# An antibody Fv against an Rrf2 family transcriptional regulator

Our target was an Rrf2 family transcriptional regulator from the Patescibacteria group, or possibly one domain of it: MFGLTKKTDYGLELMIALAKNYGQGPIALRQIAKQKKLPFKYLEQVIVPLREIGLIEAKQGRGGGYFLKKQPQEVSVAEIVEILEGPVEIGACFGCPKAMICSQKDVWTEVGDKVRETIEGKTLKDLIK

Our starting binder was an antibody Fv: VH: QVQLQESGPGLVKPSETLSLTCTVSGFSVKNNHYHWVRQAPGKGLEWLGVIINAELIRYNTPFTSRLTISVDTSKNQFSLKLSSVTAADTAVYYCARGFNGSLEHWGQGTLVTVSS VL: EIVLTQSPDFQSVTPKEKVTITCRASQSIRLALHWYQQKPDQSPKLLIKHANMLQSGIPSRFSGSGSGTDFTLTINSLEAEDAATYYCQQYYDNPLTFGQGTKLEIK

Predicted complex (target, then binder):
């Protein structure tokens, strides 16, 4: 586990809750906070950047709340992590003074590619089961 | 390191079907989003469609009747077929990779000319 | 569908100058906009995600700003290798759409 922040952990839990409710109408943020036992004020903070890139939409008024703008299988875990944390980087061979040592560079490049592929391949649909 | 390479005929006759294949190396086509984009000579970029996680396909509206995107996971390839072509379909065709419209990796592009 | 209109269509510029390219969306797309650079005879290259997130390996002279309907790409001190066509692209709604492009040439 590469030490994701609380912001990212809570953002993922928020997105999982919205994915589980996909197609069933909006859900209030206070309801998610209560059900997940998460701090409401923290959810207010993490929902902003996720909404700004079009992953979440809001509905105003009675019966309003939030919902996924896209289907759960369209939303990558990597995308969520990127907006909340920044790009995920694994390994340190790029920019290494010994970059001409092929065996060491190849290993760390392969590890980084595998981790990136794994994260990019995981969707909210994968997380709601 | 992901790499994408377009392949297929560079010349297609009017009314026939344009057929291209994108070969992906480094990453599996089963994951992420894979797109087709084209660029007519001297013109801008036009998004054609996407296959998402080798399951869900979306097309740009003008192309829904003529365009087919498909995937062959065993060859790690995805393909484009555009039927009933005209000179207006002459363009450089690119395959690209990236989730949610973030086209991070691009093929080199291949020019397809529609001419009798 | 969301139309993106760039300005200017073309600009002839001197090295070391500050260059500003604008992109206007036909409706609010919040921050759901990317910027690409395309040099002659090359594939497009992603510069900026999410209106303002500079991509790894892109020189810091590039920056993006704006939200909603009005977006700006800025090159603070133009280099000769920045001669290219620049495209904005929205991903707020399908279909994905691009601006018409802004071509920068060196004087």

Everything said here about binding, structures and outcomes alike, came from computational prediction and was not measured. Numbering is sequential along each chain and follows no antibody scheme. Binder residues carry the label VH or VL, and all others belong to the target.

Let's look at the site, which was strongly acidic. Helices supplied Glu52, Glu74, Glu79, Glu82, Asp113, Glu117 and Glu120, and a strand added Glu57. Among them lay the hydrophobic Ile53 and Ile83 and the basic Arg51, Lys69 and Lys70. Broadly, VH covered Lys70 to Glu79 and Asp113 to Gly121, while VL covered Arg51 to Glu57, Lys69, Glu82 and Ile83.

Each design added a mutation to the best sequence so far, which I'll call the working design, and was compared with it.

## CDR-H1 and the stretch from Glu117 to Gly121

We began with VH p.Ser28Asp, at a serine whose backbone hydrogen-bonded to the target's Glu117. Predicted affinity stayed about the same. The aspartate made no lasting contact with the target, which suggested that the backbone bond was dispensable. The working design kept its serine.

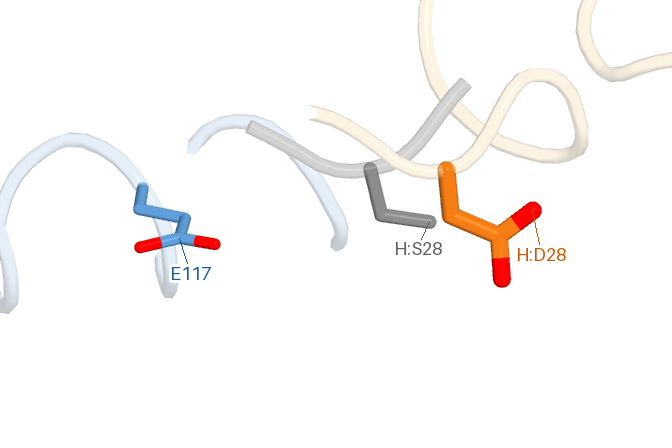
VH p.Ser28Asp beside Glu117, with the old side chain gray, the new one orange and target residues blue, as in all the close-ups. Here and below, any dashes link polar atoms that lie close in one sampled model; a bond that most other predictions lack is treated as absent in the text.

The same serine, with its backbone bond to Glu117, was next replaced through VH p.Ser28Pro. This design came out level in the prediction and was set aside. Proline has no backbone NH to donate, but its ring rested against Glu117. The position seemed tolerant of quite different chemistry.

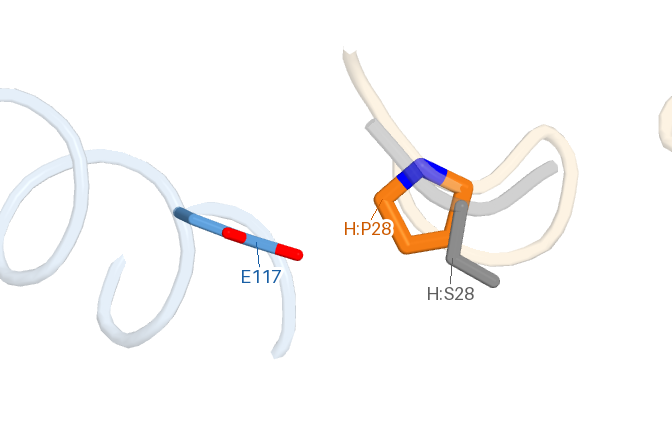
VH p.Ser28Pro with the target's Glu117.

Further along the loop, VH p.Asn31Thr changed an asparagine that lay against Gly121. The prediction hardly moved, so the asparagine stayed. Threonine covered the same glycine, probably an easy job for either small polar residue. VH His33 also gained a hydrogen bond to the backbone of Glu74, with no evident benefit.

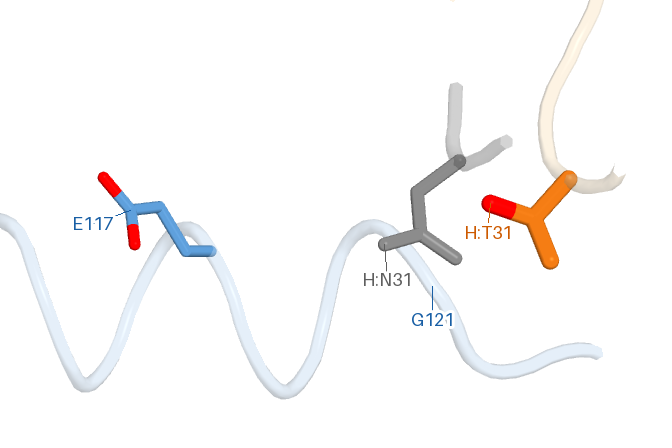
VH p.Asn31Thr near the target's Glu117 and Gly121.

Next door, VH p.Asn32Gln lengthened a side chain that hydrogen-bonded to Glu120. The result was a far poorer predicted binder, and it could not be placed reliably on the target. Glutamine offers the same amide one methylene further out, so I would infer that reach mattered here.

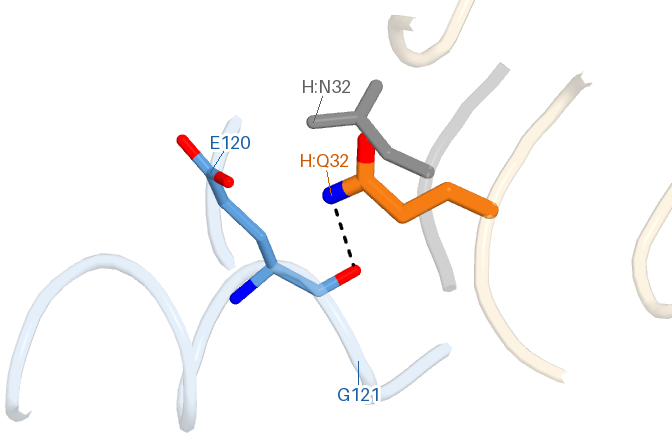
VH p.Asn32Gln with the target's Glu120 and Gly121.

## CDR-L2 and the edge of the site

On the other chain, VL p.Ser56Lys replaced a CDR-L2 serine that only grazed Glu89. It was expected neither to help nor to hurt, and it was not kept. The lysine found no steady partner. Adding positive charge near an acidic surface was apparently not enough in itself.

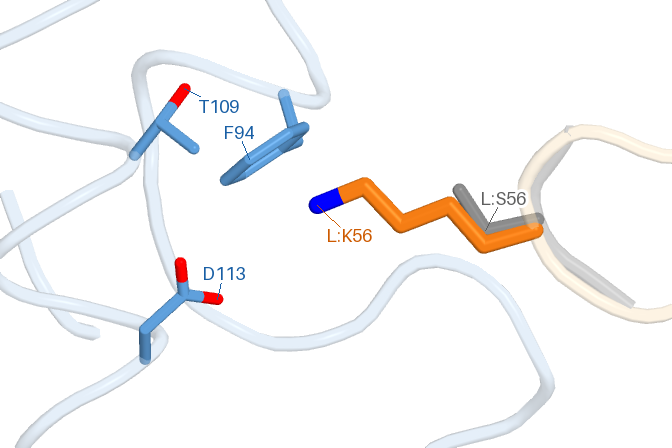
VL p.Ser56Lys, with the old binder laid onto the new pose and the target's Phe94, Thr109 and Asp113 drawn.

## The VH loops around Glu120

Back in CDR-H1, VH p.Asn32Asp exchanged the amide that bonded to Glu120 for a carboxylate of similar size. Predicted affinity decreased sharply, and no dependable binding arrangement emerged. Aspartate would lose the hydrogen-bond donor and face a like charge. Taken with the glutamine result, this suggested that the position needed both the length and the donor of asparagine.

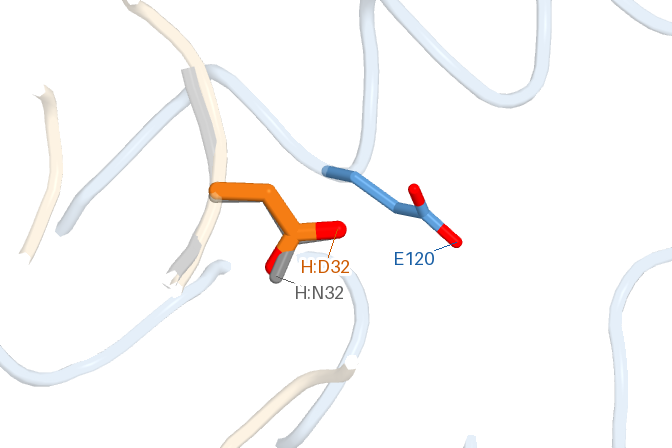
VH p.Asn32Asp laid onto the earlier design's pose, beside the target's Glu120.

In CDR-H3, VH p.Phe99His altered a ring that nestled against Ser76, Ala78, Glu79 and Glu120. This design came out far behind in the prediction. Its placement was too uncertain for contacts to be read. Histidine is smaller and more polar, and it probably could not replace the broad nonpolar face of phenylalanine.

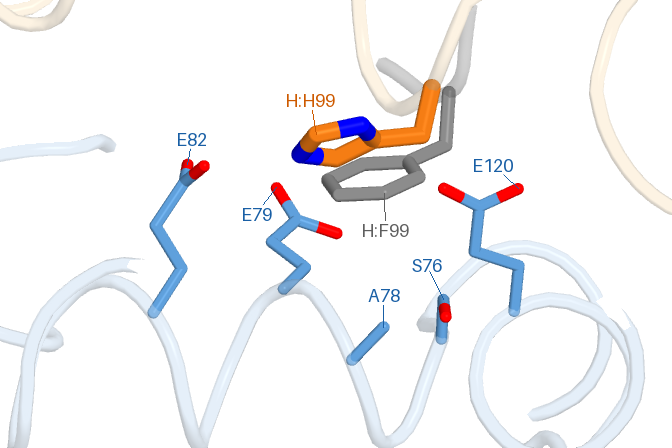
VH p.Phe99His laid onto the earlier design's pose, among the target's Ser76, Ala78, Glu79, Glu82 and Glu120.

## CDR-H2 and Glu74

With VH p.Arg58Lys we moved to a CDR-H2 arginine that formed a salt bridge with Glu74. Predicted affinity increased, and this became the working design. Lysine kept the salt bridge, VH His33 gained a hydrogen bond to the Glu74 backbone, and VH Phe99 lost its contact with Ala78.

Perhaps the slimmer cation let the loops settle more comfortably around Glu74. But the same VH His33 bond had appeared with VH p.Asn31Thr to no advantage, so the contacts did not fully explain the gain.

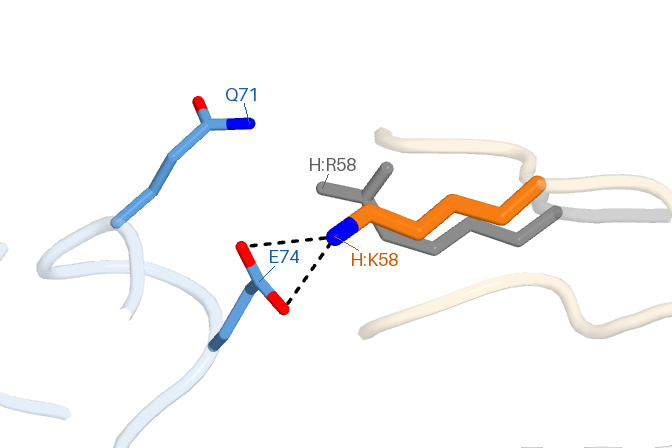
VH p.Arg58Lys with the target's Gln71 and Glu74.

On that lysine-bearing background, VH p.Leu56Thr shortened a leucine that leaned on Glu74. The mutation was expected to hurt, and leucine was retained. Threonine merely brushed Gln73, and the VH His33 bond disappeared, although VH Phe99 regained Ala78. A glutamate has a nonpolar stem as well as a charge, and leucine was probably better able to cover it.

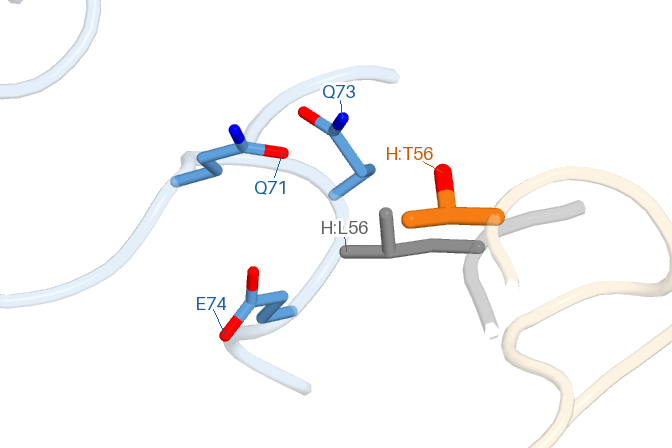
VH p.Leu56Thr near the target's Gln71, Gln73 and Glu74.

## The arginines of CDR-L1 and CDR-H3

VL p.Arg30Glu reversed a charge in mixed surroundings. This CDR-L1 arginine touched Arg51 and Glu52, sitting close to the like charge of the former and forming a salt bridge with the latter. The design fell far behind in the prediction and gave no trustworthy pose. Any attraction to Arg51 was presumably outweighed by losing the bridge and bringing an acid near Glu52 and Glu57.

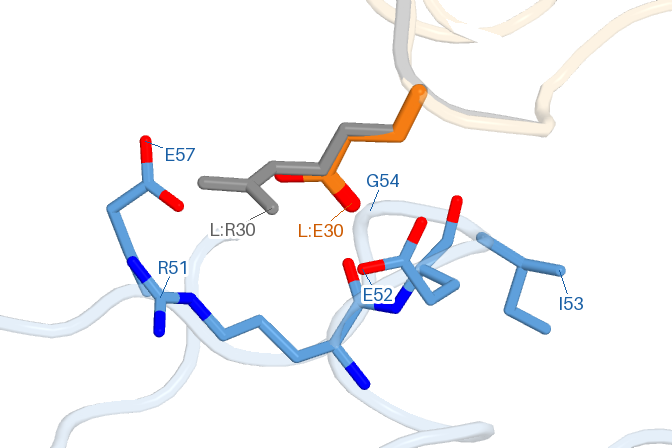
VL p.Arg30Glu laid onto the earlier design's pose, with the target's Arg51, Glu52, Ile53, Gly54 and Glu57.

The same exchange in CDR-H3, VH p.Arg97Glu, involved an arginine salt-bridged to Glu120. Predicted affinity decreased greatly. The new glutamate sat close to Glu120, so an attraction had likely become a repulsion. Elsewhere, VH Phe27 lost contact with Glu117 and VH Phe99 with Glu79. VH Glu104 no longer lay near the like charge of Glu82, but any relief was evidently too small.

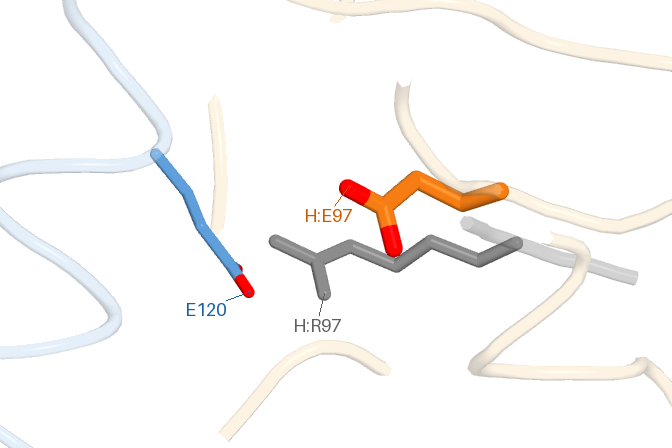
VH p.Arg97Glu beside the target's Glu120.

## CDR-H1 at Glu117

VH p.Phe27Ser removed an aromatic ring that rested on Glu117 in the working design. Predicted binding was essentially unchanged, and phenylalanine stayed. The serine hydrogen-bonded to Glu117, while VH Asn100 shifted its packing from Glu79 to Lys70. A polar contact may have made up for the lost ring.

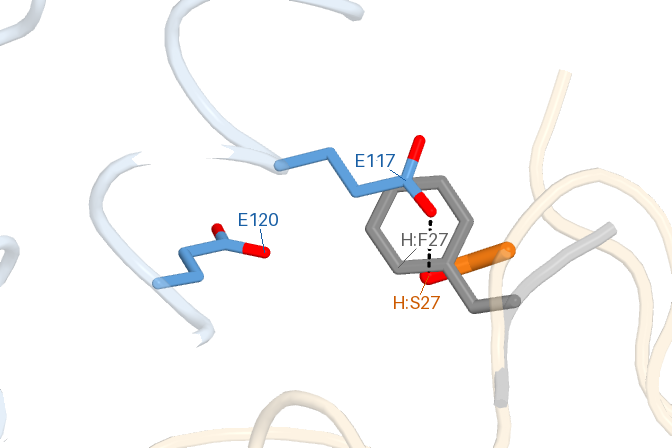
VH p.Phe27Ser with the target's Glu117 and Glu120.

## CDR-L1 and CDR-L2

VL p.Leu31Tyr enlarged a CDR-L1 leucine that lay against Glu52 and shared a backbone-to-backbone hydrogen bond with it. This was a poorer predicted binder. Yet tyrosine preserved both interactions, and VH Phe99 regained Ala78. The larger ring may have fitted less easily, but the contacts did not explain the loss.

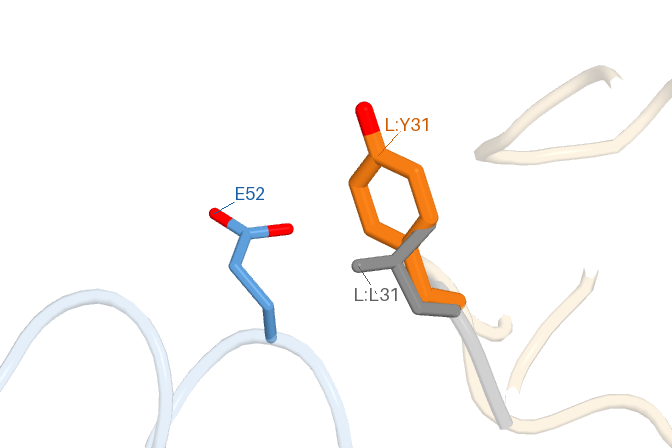
VL p.Leu31Tyr beside the target's Glu52.

Then came VL p.Ser56Gly, at the CDR-L2 serine, which by now had no steady hold on the target. The prediction was a tie, leaving the working design as it was. Glycine made no persistent contact either. As with lysine, the position seemed too peripheral to matter.

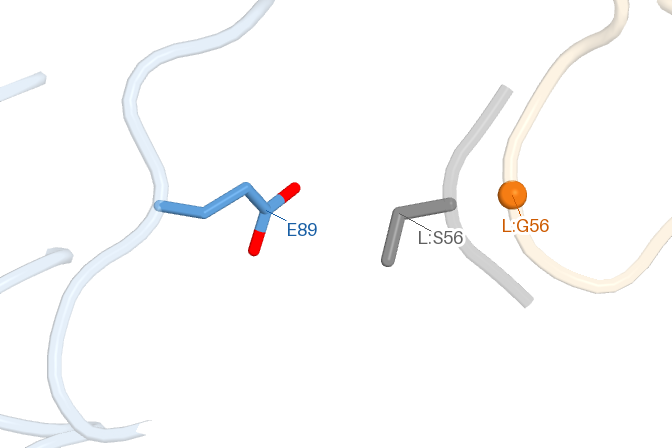
VL p.Ser56Gly with the target's Glu89.

## CDR-H3 and CDR-L3 at Lys69 and Lys70

VH p.Asn100Glu changed a CDR-H3 asparagine that hydrogen-bonded to Lys70 and Glu79 and also pressed against the latter. The mutation was expected to hurt badly, and the complex could not be modelled with confidence. A neutral amide can accept a hydrogen bond from lysine while donating to glutamate. The longer, charged replacement might have suited Lys70, but it probably repelled Glu79.

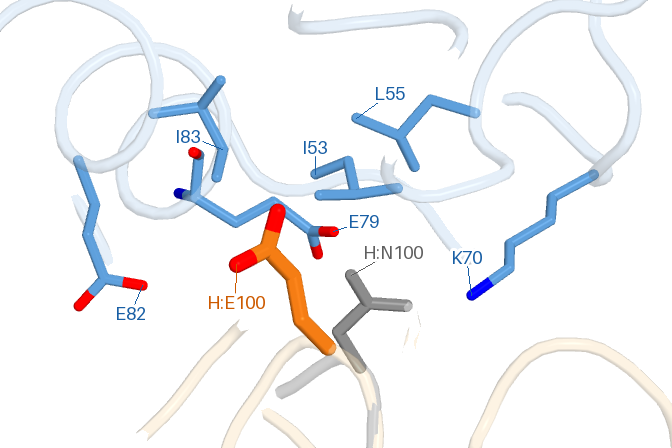
VH p.Asn100Glu laid onto the earlier design's pose, among the target's Ile53, Leu55, Lys70, Glu79, Glu82 and Ile83.

In CDR-L3, VL p.Tyr92Ile replaced a tyrosine that lay against Gly54 and Lys69, hydrogen-bonded to Glu57, and bonded to Lys69 through its own backbone. The design came out ahead in the prediction, and the mutation was carried forward.

Isoleucine kept the Gly54 contact and the backbone bond, but gave up the Glu57 bond and the packing against Lys69. VL Arg30 now formed a salt bridge with Glu57 and hydrogen bonds to the backbones of Arg51 and Ile56, while ceasing to pack against Arg51. VH Phe99 and VH Asn100 both lost their packing against Glu79. My reading is that removing the tyrosine ring gave VL Arg30 room to reach better partners.

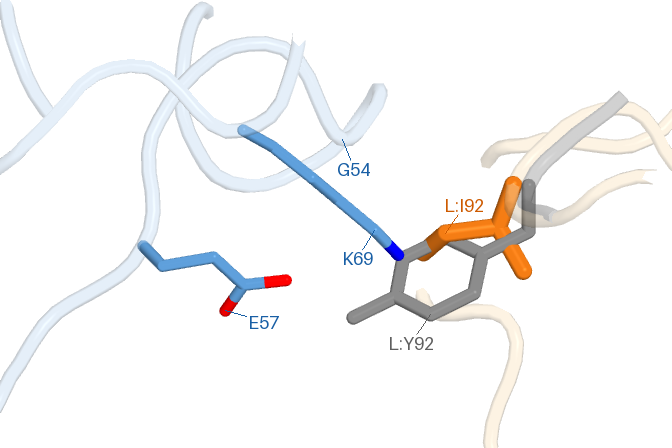
VL p.Tyr92Ile with the target's Gly54, Glu57 and Lys69.

## The interface as a whole

The best design overall combined VH p.Arg58Lys with VL p.Tyr92Ile. It was a better predicted binder than the starting Fv, and its interface was modelled with confidence.

Here is its sequence: VH: QVQLQESGPGLVKPSETLSLTCTVSGFSVKNNHYHWVRQAPGKGLEWLGVIINAELIKYNTPFTSRLTISVDTSKNQFSLKLSSVTAADTAVYYCARGFNGSLEHWGQGTLVTVSS VL: EIVLTQSPDFQSVTPKEKVTITCRASQSIRLALHWYQQKPDQSPKLLIKHANMLQSGIPSRFSGSGSGTDFTLTINSLEAEDAATYYCQQYIDNPLTFGQGTKLEIK

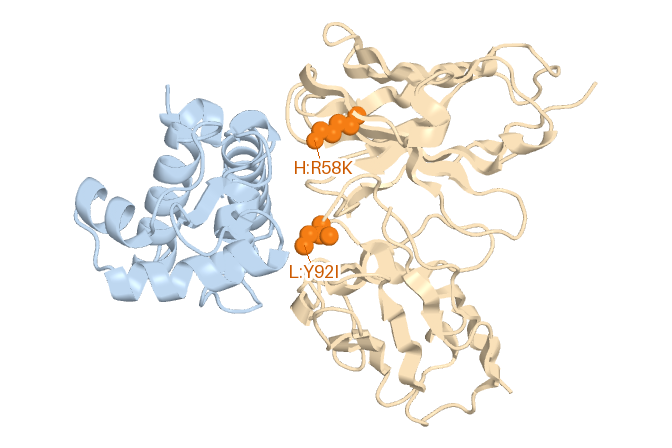
The final complex, with the target pale blue, the binder pale orange and the side chains that differ from the start as orange spheres.

So what did this target want from a binder? The predictions favored cations placed directly against its glutamates: VH Arg97 at Glu120, VL Arg30 by Glu52 and Glu57, and lysine over arginine at VH position 58, facing Glu74. They favored short, neutral amides at VH Asn32 and VH Asn100. For packing, they preferred phenylalanine at VH position 99, leucine at VH position 56 and VL position 31, and isoleucine at VL position 92.

VL Lys49, VL His50 and VL Tyr91 also covered the patch formed by Ile53, Glu82 and Ile83, and VL Asp93 paired with Lys69, but none of these was varied. VH positions 27, 28 and 31 and VL position 56 tolerated the substitutions tried.

Above all, the predictions argued against putting an acid where a side chain already engaged a target glutamate. They also disfavored lengthening VH Asn32, making VH Phe99 or VH Leu56 smaller and more polar, and placing tyrosine at VL position 31.